Side-chain swaps in a minibinder for a BlaI/MecI/CopY family regulator

The target was a BlaI/MecI/CopY family transcriptional regulator from Bacillota.

Target sequence: MNHSIKRLPDGEFAILKIIWHLPNPTTSAQIMEKLGEDNHWKPQTLLTVLARLTEKGFLESVRKGRERQYTALISEEEYLEVETSDFLKRYSGHSMGGFVKTLFSSNSFSENELDELRNLLNQKE

Starting binder sequence: STMDEFLDILDRLYKHVESRRDVRELWRILKAAIQVIRNSGRYSEAEKRRFIRRLRRVQRKLRRHARRLYPDADEIIAAQ

This is the structural model for those sequences.
Amino acid sequence: MNHSIKRLPDGEFAILKIIWHLPNPTTSAQIMEKLGEDNHWKPQTLLTVLARLTEKGFLESVRKGRERQYTALISEEEYLEVETSDFLKRYSGHSMGGFVKTLFSSNSFSENELDELRNLLNQKE
Amino acid sequence: STMDEFLDILDRLYKHVESRRDVRELWRILKAAIQVIRNSGRYSEAEKRRFIRRLRRVQRKLRRHARRLYPDADEIIAAQ
């Protein structure tokens, strides 16, 4: 298991993804603005998530005046590379296809699309 | 989008192949994903073209990477 970069809960990953696409450094107010008015995020919940990301080593937090500034310590490319490598290691003895099938259980494909995909992959057994 | 996130992962995954089997399996997955997206009712034709272009780009990266690793890479891929 990689002790430096762990797979993040979906909510924490969503916030980190926003931060990667904002100018460094950024503030909780700027993140809330990027999330938009239809989001279900309360400011206090966002601050809790930011504190967790800082504790886990994904962000640096610096108080500047009356607000905190956050800088991403790990780039999106670095995170995805380690996450991919960690999944491959955890599936030691599993094929690359098995790893990608796990990813297909995400919302990338509809149930009908997943059925079609499984059929195509099984045709030449 | 969710599909773009999946494609981002595939775009990084190809360089982690460690065997001829990995090359075969990933090529098959990319080929199948292209066909599923082509047949999908969930995307506009413009979105389908963009996703398929991204998938074909990953296929080209995989082929080039496999050629560096395995003398029989083109045979492996052609069999799929």
């Amino acid at each position: 298991m990689n002790h430096s970069i762990k797979r993040l809960p979906d909510g924490e990953f969503a916030i980190l993804k926003i931060i990667w696409h904002l100018p460094n450094p950024t503030t909780s107010a700027q993140i809330m603005e990027k999330l938009g008015e239809d989001n279900h995020w309360k400011p206090q919940t966002l601050l809790t998530v930011l504190a967790r990301l800082t504790e886990k080593g994904f962000l640096e937090s610096v108080r500047k005046g009356r607000e905190r500034q956050y800088t991403a310590l790990i780039s999106e490319e670095e995170y995805l590379e380690v996450e991919t490598s960690d999944f491959l290691k955890r599936y030691s003895g599993h094929s690359m296809g098995g790893f990608v099938k796990t990813l297909f259980s995400s919302n990338s494909f509809s149930e009908n699309e997943l059925d079609e995909l499984r059929n195509l992959l099984n045709q030449k057994e | 989008s969710t599909m773009d996130e999946f494609l981002d992962i595939l775009d990084r995954l190809y360089k982690h192949v460690e065997s001829r089997r990995d090359v075969r399996e990933l090529w098959r997955i990319l080929k199948a994903a292209i066909q599923v997206i082509r047949n999908s009712g969930r995307y506009s034709e413009a979105e389908k073209r963009r996703f398929i272009r991204r998938l074909r780009r990953v296929q080209r990266k995989l082929r080039r990477h496999a050629r560096r690793l395995y003398p029989d890479a083109d045979e492996i891929i052609a069999a799929q």

All structures and effects on binding were computed, and none has been tested by experiment.

The first mutant carried Q80N, at the binder's C-terminus, where glutamine had grazed the target's K124. The swap appeared inconsequential for predicted binding and was not kept. The shorter asparagine only brushed the target's E125, so neither amide seemed to contribute much.

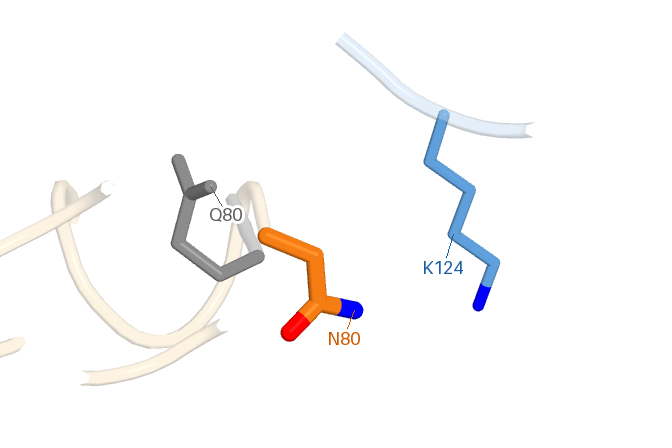
Q80N beside target K124, with the old side chain in gray, the new one in orange and the target in blue. These views use one predicted model apiece and draw its polar contacts as dashes; the text goes by what most predictions agree on, which may be fewer bonds.

D8E lengthened an acidic side chain in the binder's first helix that lay near the target's E76, also acidic. In predicted binding, this mutant was on par with the starting design, and D8 stayed. Glutamate made slight contact with the target's L80. The swap moved the negative charge without removing it, which may be why it mattered little.

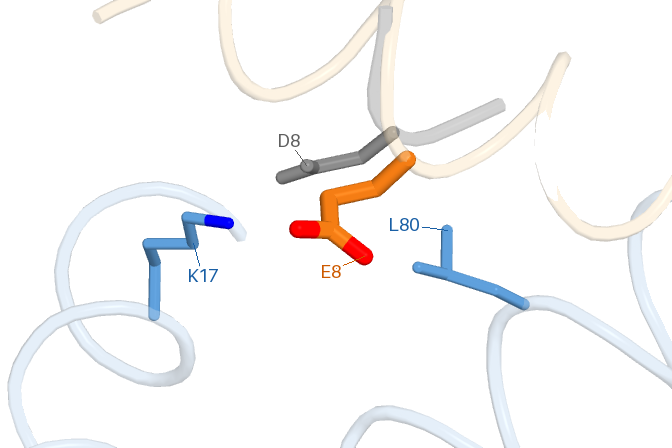
D8E with target residues K17 and L80.

F6P replaced a first-helix phenylalanine that rested against the target's F104, S108 and F109. Once it was introduced, the modeled interaction strengthened, and this mutant became the best design so far. Proline sat against the target's L103 and F104. Nearby, binder M3 reached target F104 and binder T2 hydrogen-bonded to the backbone of target N107, although binder R42 lost its salt bridge to target E113. Proline is often tolerated near the start of a helix, and its compact ring may have let this end settle better against the target.

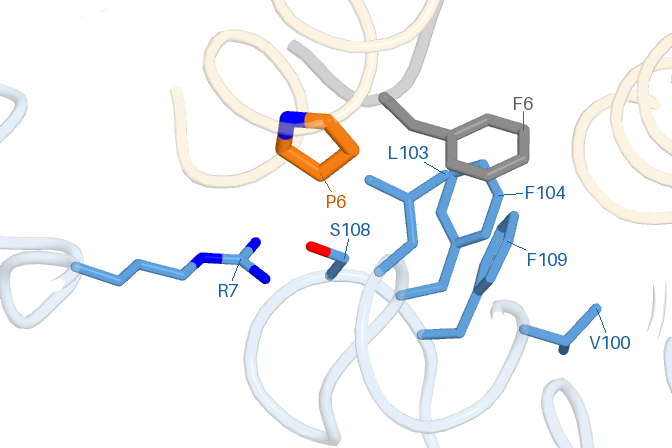
F6P with target residues R7, V100, L103, F104, S108 and F109.

In the binder's second helix, A33I enlarged an alanine that only just reached the target's F104, F109 and L117. The swap appeared neutral for computed binding and was set aside. Isoleucine did pack against both phenylalanines, a reminder that added hydrophobic contact need not improve a design.

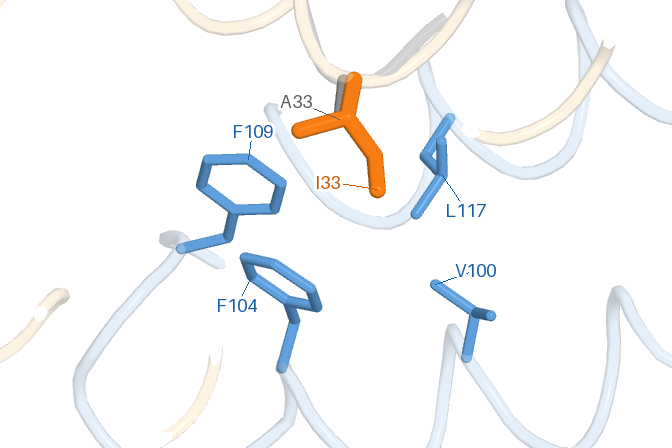
A33I with target residues V100, F104, F109 and L117.

I9M changed a first-helix isoleucine that touched the target's E83, F87 and L103. The mutant was expected to bind about as well as the best design so far, so I9 remained. Methionine still met F87 and L103 and traded E83 for target T84. One nonpolar side chain apparently stood in for another of similar size.

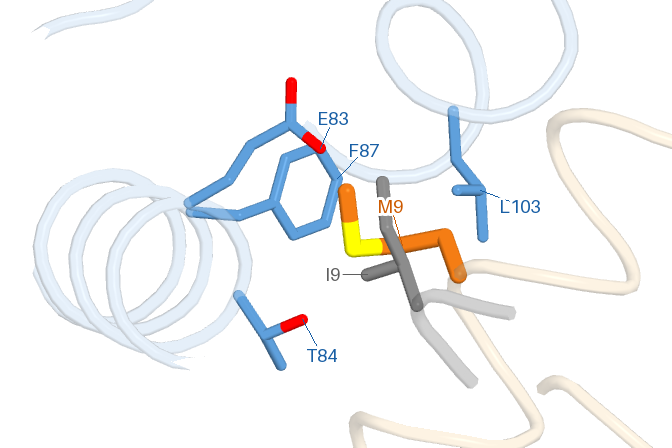
I9M with target residues E83, T84, F87 and L103.

R42V altered the loop after the binder's second helix, where arginine hydrogen-bonded to the backbone of the target's S106 and N107. With this swap in place, the predicted interaction weakened, and R42 was retained. Valine made only a glancing contact with target E113. Its short side chain cannot donate hydrogen bonds, so the likely cost was the lost link to the target's loop.

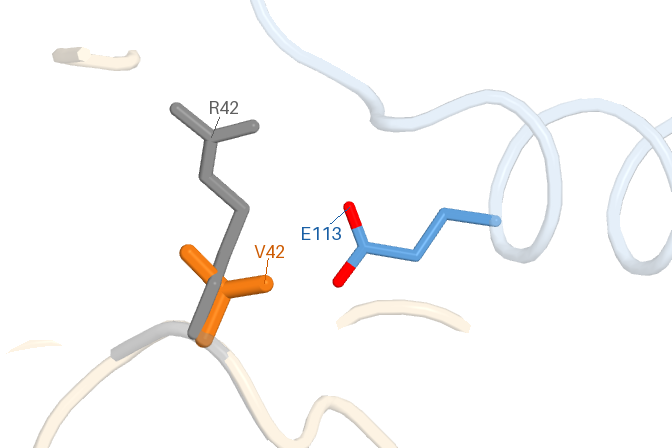
R42V near target E113, with the old binder superimposed on the new pose.

P6Y put an aromatic ring in place of the binder proline that lay against the target's L103 and F104. The swap appeared detrimental to predicted binding, and proline stayed. The mutant could not be placed reliably on the target, so its contacts were uncertain. Still, both tyrosine and phenylalanine fared worse than proline, suggesting that a large ring suited this site poorly.

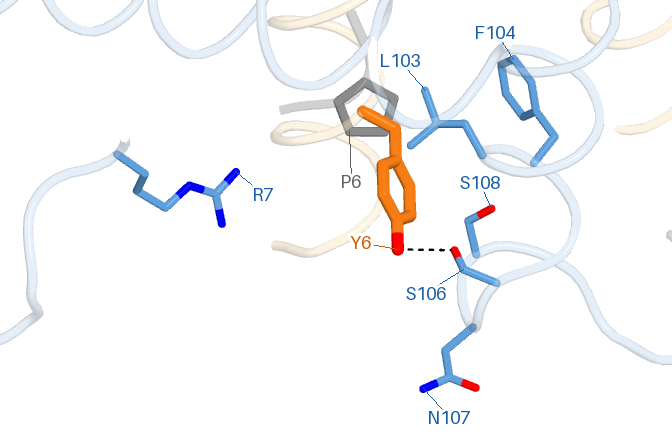
P6Y with target residues R7, L103, F104, S106, N107 and S108.

R12H exchanged a first-helix arginine that formed salt bridges with the target's E77 and E81 and leaned on its L80. In modeled binding, the mutant was level with the best design so far and was not adopted. Histidine hydrogen-bonded to E77 and touched target L80 and T84. These contacts may have made up for the salt bridges, which often contribute little when exposed to water.

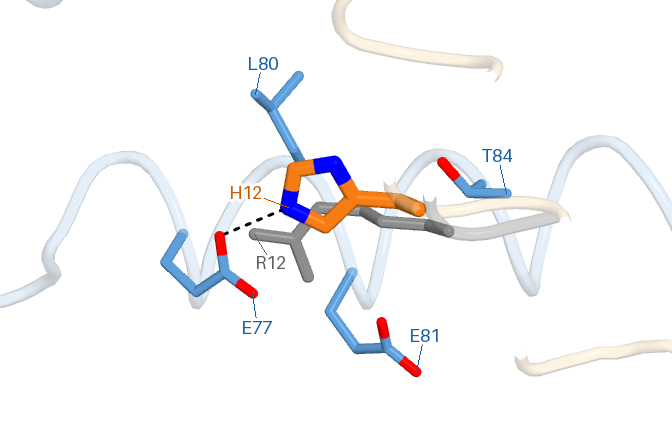
R12H with target residues E77, L80, E81 and T84.

L26F enlarged a second-helix leucine in faint contact with the target's M96. After the swap, the computed interaction persisted essentially unaltered, and L26 was kept. Phenylalanine found no consistent partner on the target, so its extra surface presumably went unused.

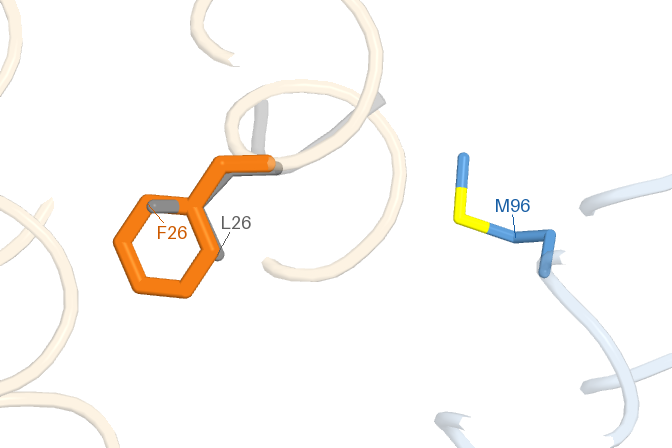
L26F with target residue M96.

I9A cut back the binder isoleucine that met the target's E83, F87 and L103. The swap appeared to matter little for predicted binding and was not carried forward. Alanine only skimmed L103, but binder R12 gained a hydrogen bond to target T84, and binder K15 a salt bridge to target E81. Either these compensated or, as the methionine result would also allow, position 9 contributed less than its contacts implied.

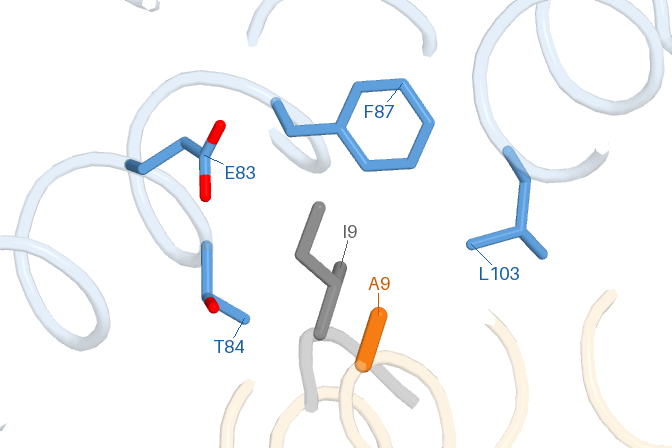
I9A with target residues E83, T84, F87 and L103.

A32M lengthened a second-helix alanine nestled against the target's L120 and L121. In terms of predicted binding, it made the binder inferior to the best design so far, and it was dropped. Methionine touched the same two leucines, while contacts shifted elsewhere: binder R28 gained hydrogen bonds to the backbone of target L120 and Q123, and binder D8 lost a salt bridge to target K17. Alanine probably filled the available space already, and a longer side chain may have nudged the binder out of position.

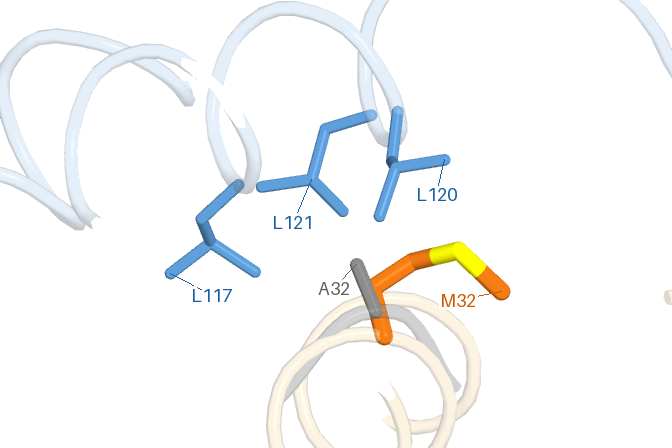
A32M with target residues L117, L120 and L121.

I29V trimmed one carbon from a second-helix isoleucine that contacted the target's M96, G97 and L121. Once it was made, the modeled interaction stayed much the same, and the swap was not kept. Valine held on to M96 and L121 and touched target F99 instead of G97, apparently an even trade between similar branched side chains.

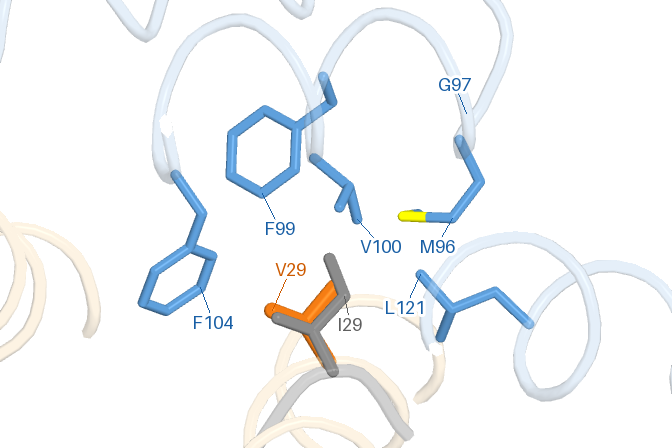
I29V with target residues M96, G97, F99, V100, F104 and L121.

I29A shortened the same isoleucine, beside target M96, G97 and L121, to a methyl group. This appeared beneficial to predicted binding, and the mutant, which also carried F6P, became the best design so far. Alanine rested on the target's V100. Binder A33 now reached target F104, binder R12 hydrogen-bonded to target T84, and binder K15 paired with target E81. Removing a side chain branched next to the backbone may have favored the helix and eased its fit. Those three added contacts had also accompanied the neutral I9A, so they were unlikely to explain the gain alone.

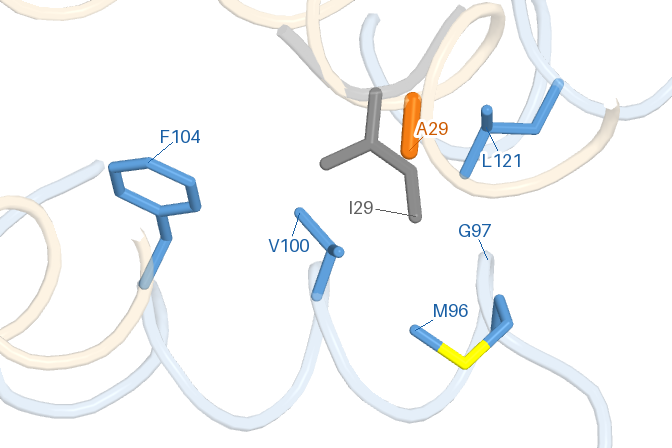
I29A with target residues M96, G97, V100, F104 and L121.

K15P replaced the first-helix lysine that formed the salt bridge with target E81. The mutant was predicted to bind on par with the best design so far, and K15 stayed. Proline had no lasting contact with the target, and binder R12 and H16 lost their hydrogen bonds to target T84 and E81. These polar links seemed dispensable, though the contacts did not explain why a proline was tolerated within the helix.

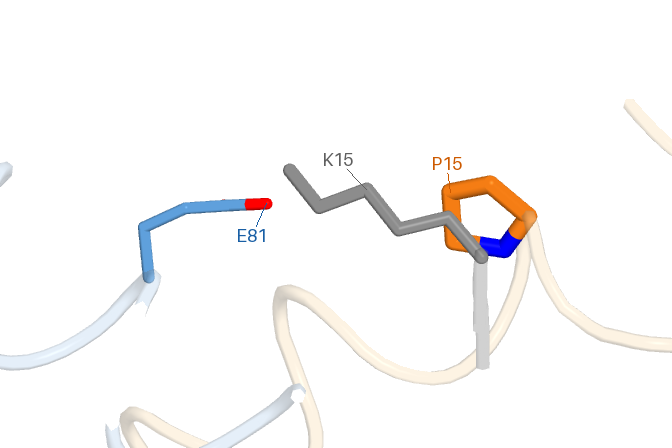
K15P with target residue E81.

E5Y changed a glutamate early in the first helix that had no stable contact with the target. Once it was introduced, the computed interaction strengthened, and the swap joined F6P and I29A in the best design so far. Tyrosine lay against the target's R7, F13 and E83 and hydrogen-bonded to E83, while binder D8 regained its salt bridge to target K17. The ring probably supplied packing that glutamate could not. The swap also removed a negative charge that in some earlier models had sat near the target's acidic D10 and E83.

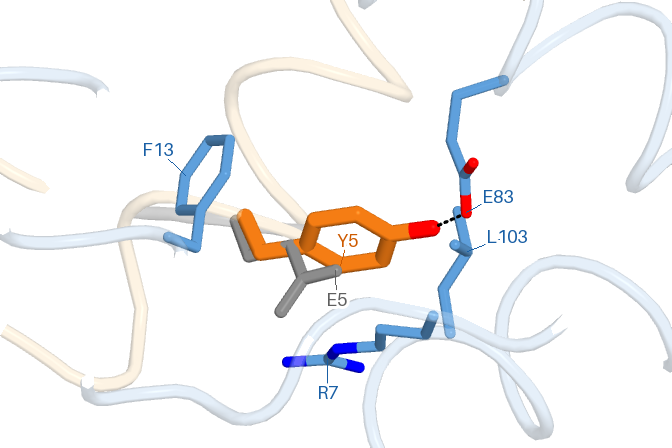
E5Y with target residues R7, F13, E83 and L103, the old binder superimposed on the new pose.

L13I swapped a first-helix leucine, in contact with the target's L88, for its isomer. This appeared inconsequential for modeled binding, and leucine was retained. Isoleucine also touched L88, suggesting that this hydrophobic contact was indifferent to where the side chain branched.

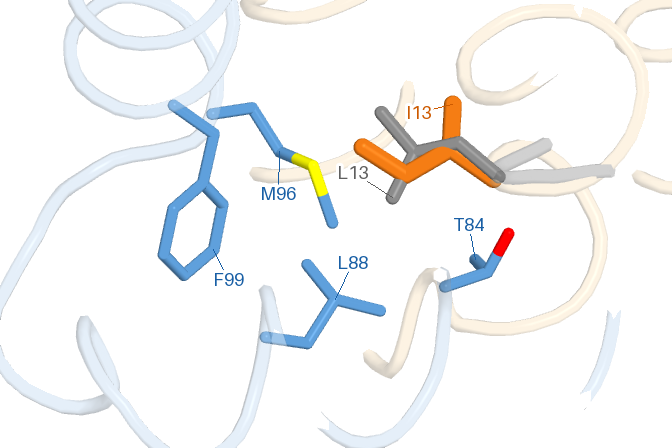
L13I with target residues T84, L88, M96 and F99.

A29M placed a long, flexible side chain where the binder's alanine met the target's V100. In expected binding, the mutant roughly matched the best design so far, and A29 remained. Methionine kept V100 and added target M96, while binder D22 and L26 lost touch with M96. Small size was therefore unlikely to be the whole advantage of alanine. Unlike isoleucine and valine, alanine and methionine are unbranched at the beta carbon and strongly favor helices, an explanation that would fit all four residues.

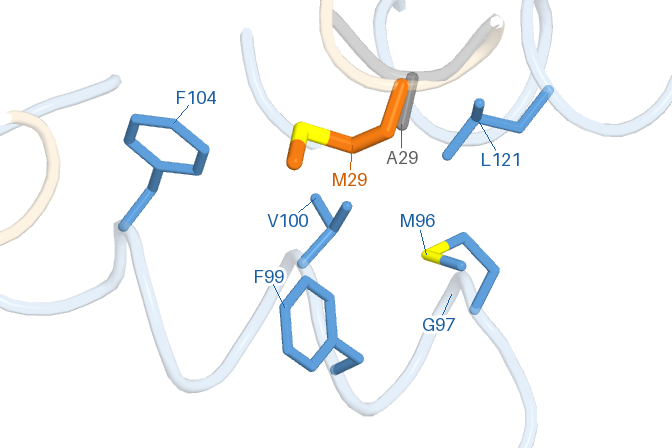
A29M with target residues M96, G97, F99, V100, F104 and L121.

Y5A removed the binder's tyrosine ring from its place against the target's R7, F13 and E83. With this swap, the predicted interaction weakened greatly, and Y5 was kept. Alanine retained only a slight touch on F13, and the hydrogen bond to E83 was gone. Since alanine is also uncharged, the benefit of E5Y most likely came from tyrosine's own contacts, rather than simply from removing the acid.

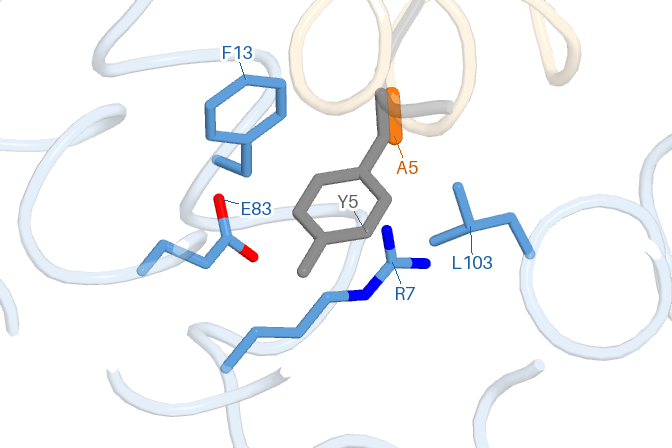
Y5A with target residues R7, F13, E83 and L103.

The best design overall combined E5Y, F6P and I29A. It was predicted to bind far better than the starting design, and its interface was modeled with confidence.

Final binder sequence: STMDYPLDILDRLYKHVESRRDVRELWRALKAAIQVIRNSGRYSEAEKRRFIRRLRRVQRKLRRHARRLYPDADEIIAAQ

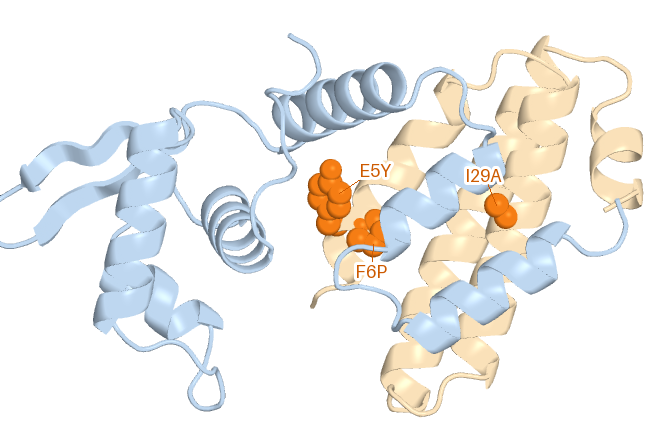
The whole final complex, with the target in pale blue, the binder in pale orange and the side chains changed by E5Y, F6P and I29A as orange spheres.

Taken together, the predictions favored a binder that laid two helices across the target's hydrophobic surface. In the first helix, M3, P6 and L10 covered the patch around target L103, F104 and F109. In the second, A29, A32, A33 and V36 met target V100, F104, F109, L117, L120 and L121. The clearest preferences on the binder were tyrosine at position 5, to engage target R7, F13 and E83; compact proline at 6; alanine or methionine at 29; small alanine at 32; and arginine at 42, to hydrogen-bond to the backbone of the target's loop around S108.

The predictions argued against alanine or glutamate at binder position 5, large aromatic rings at 6, beta-branched residues at 29, the bulk of methionine at 32 and a short nonpolar residue such as valine at 42. The swaps tried at 8, 9, 12, 13, 15, 26, 33 and 80 made little difference, even when they added packing or removed salt bridges. Against this target, modeled binding seemed to depend more on the fit of a few side chains than on accumulating contacts.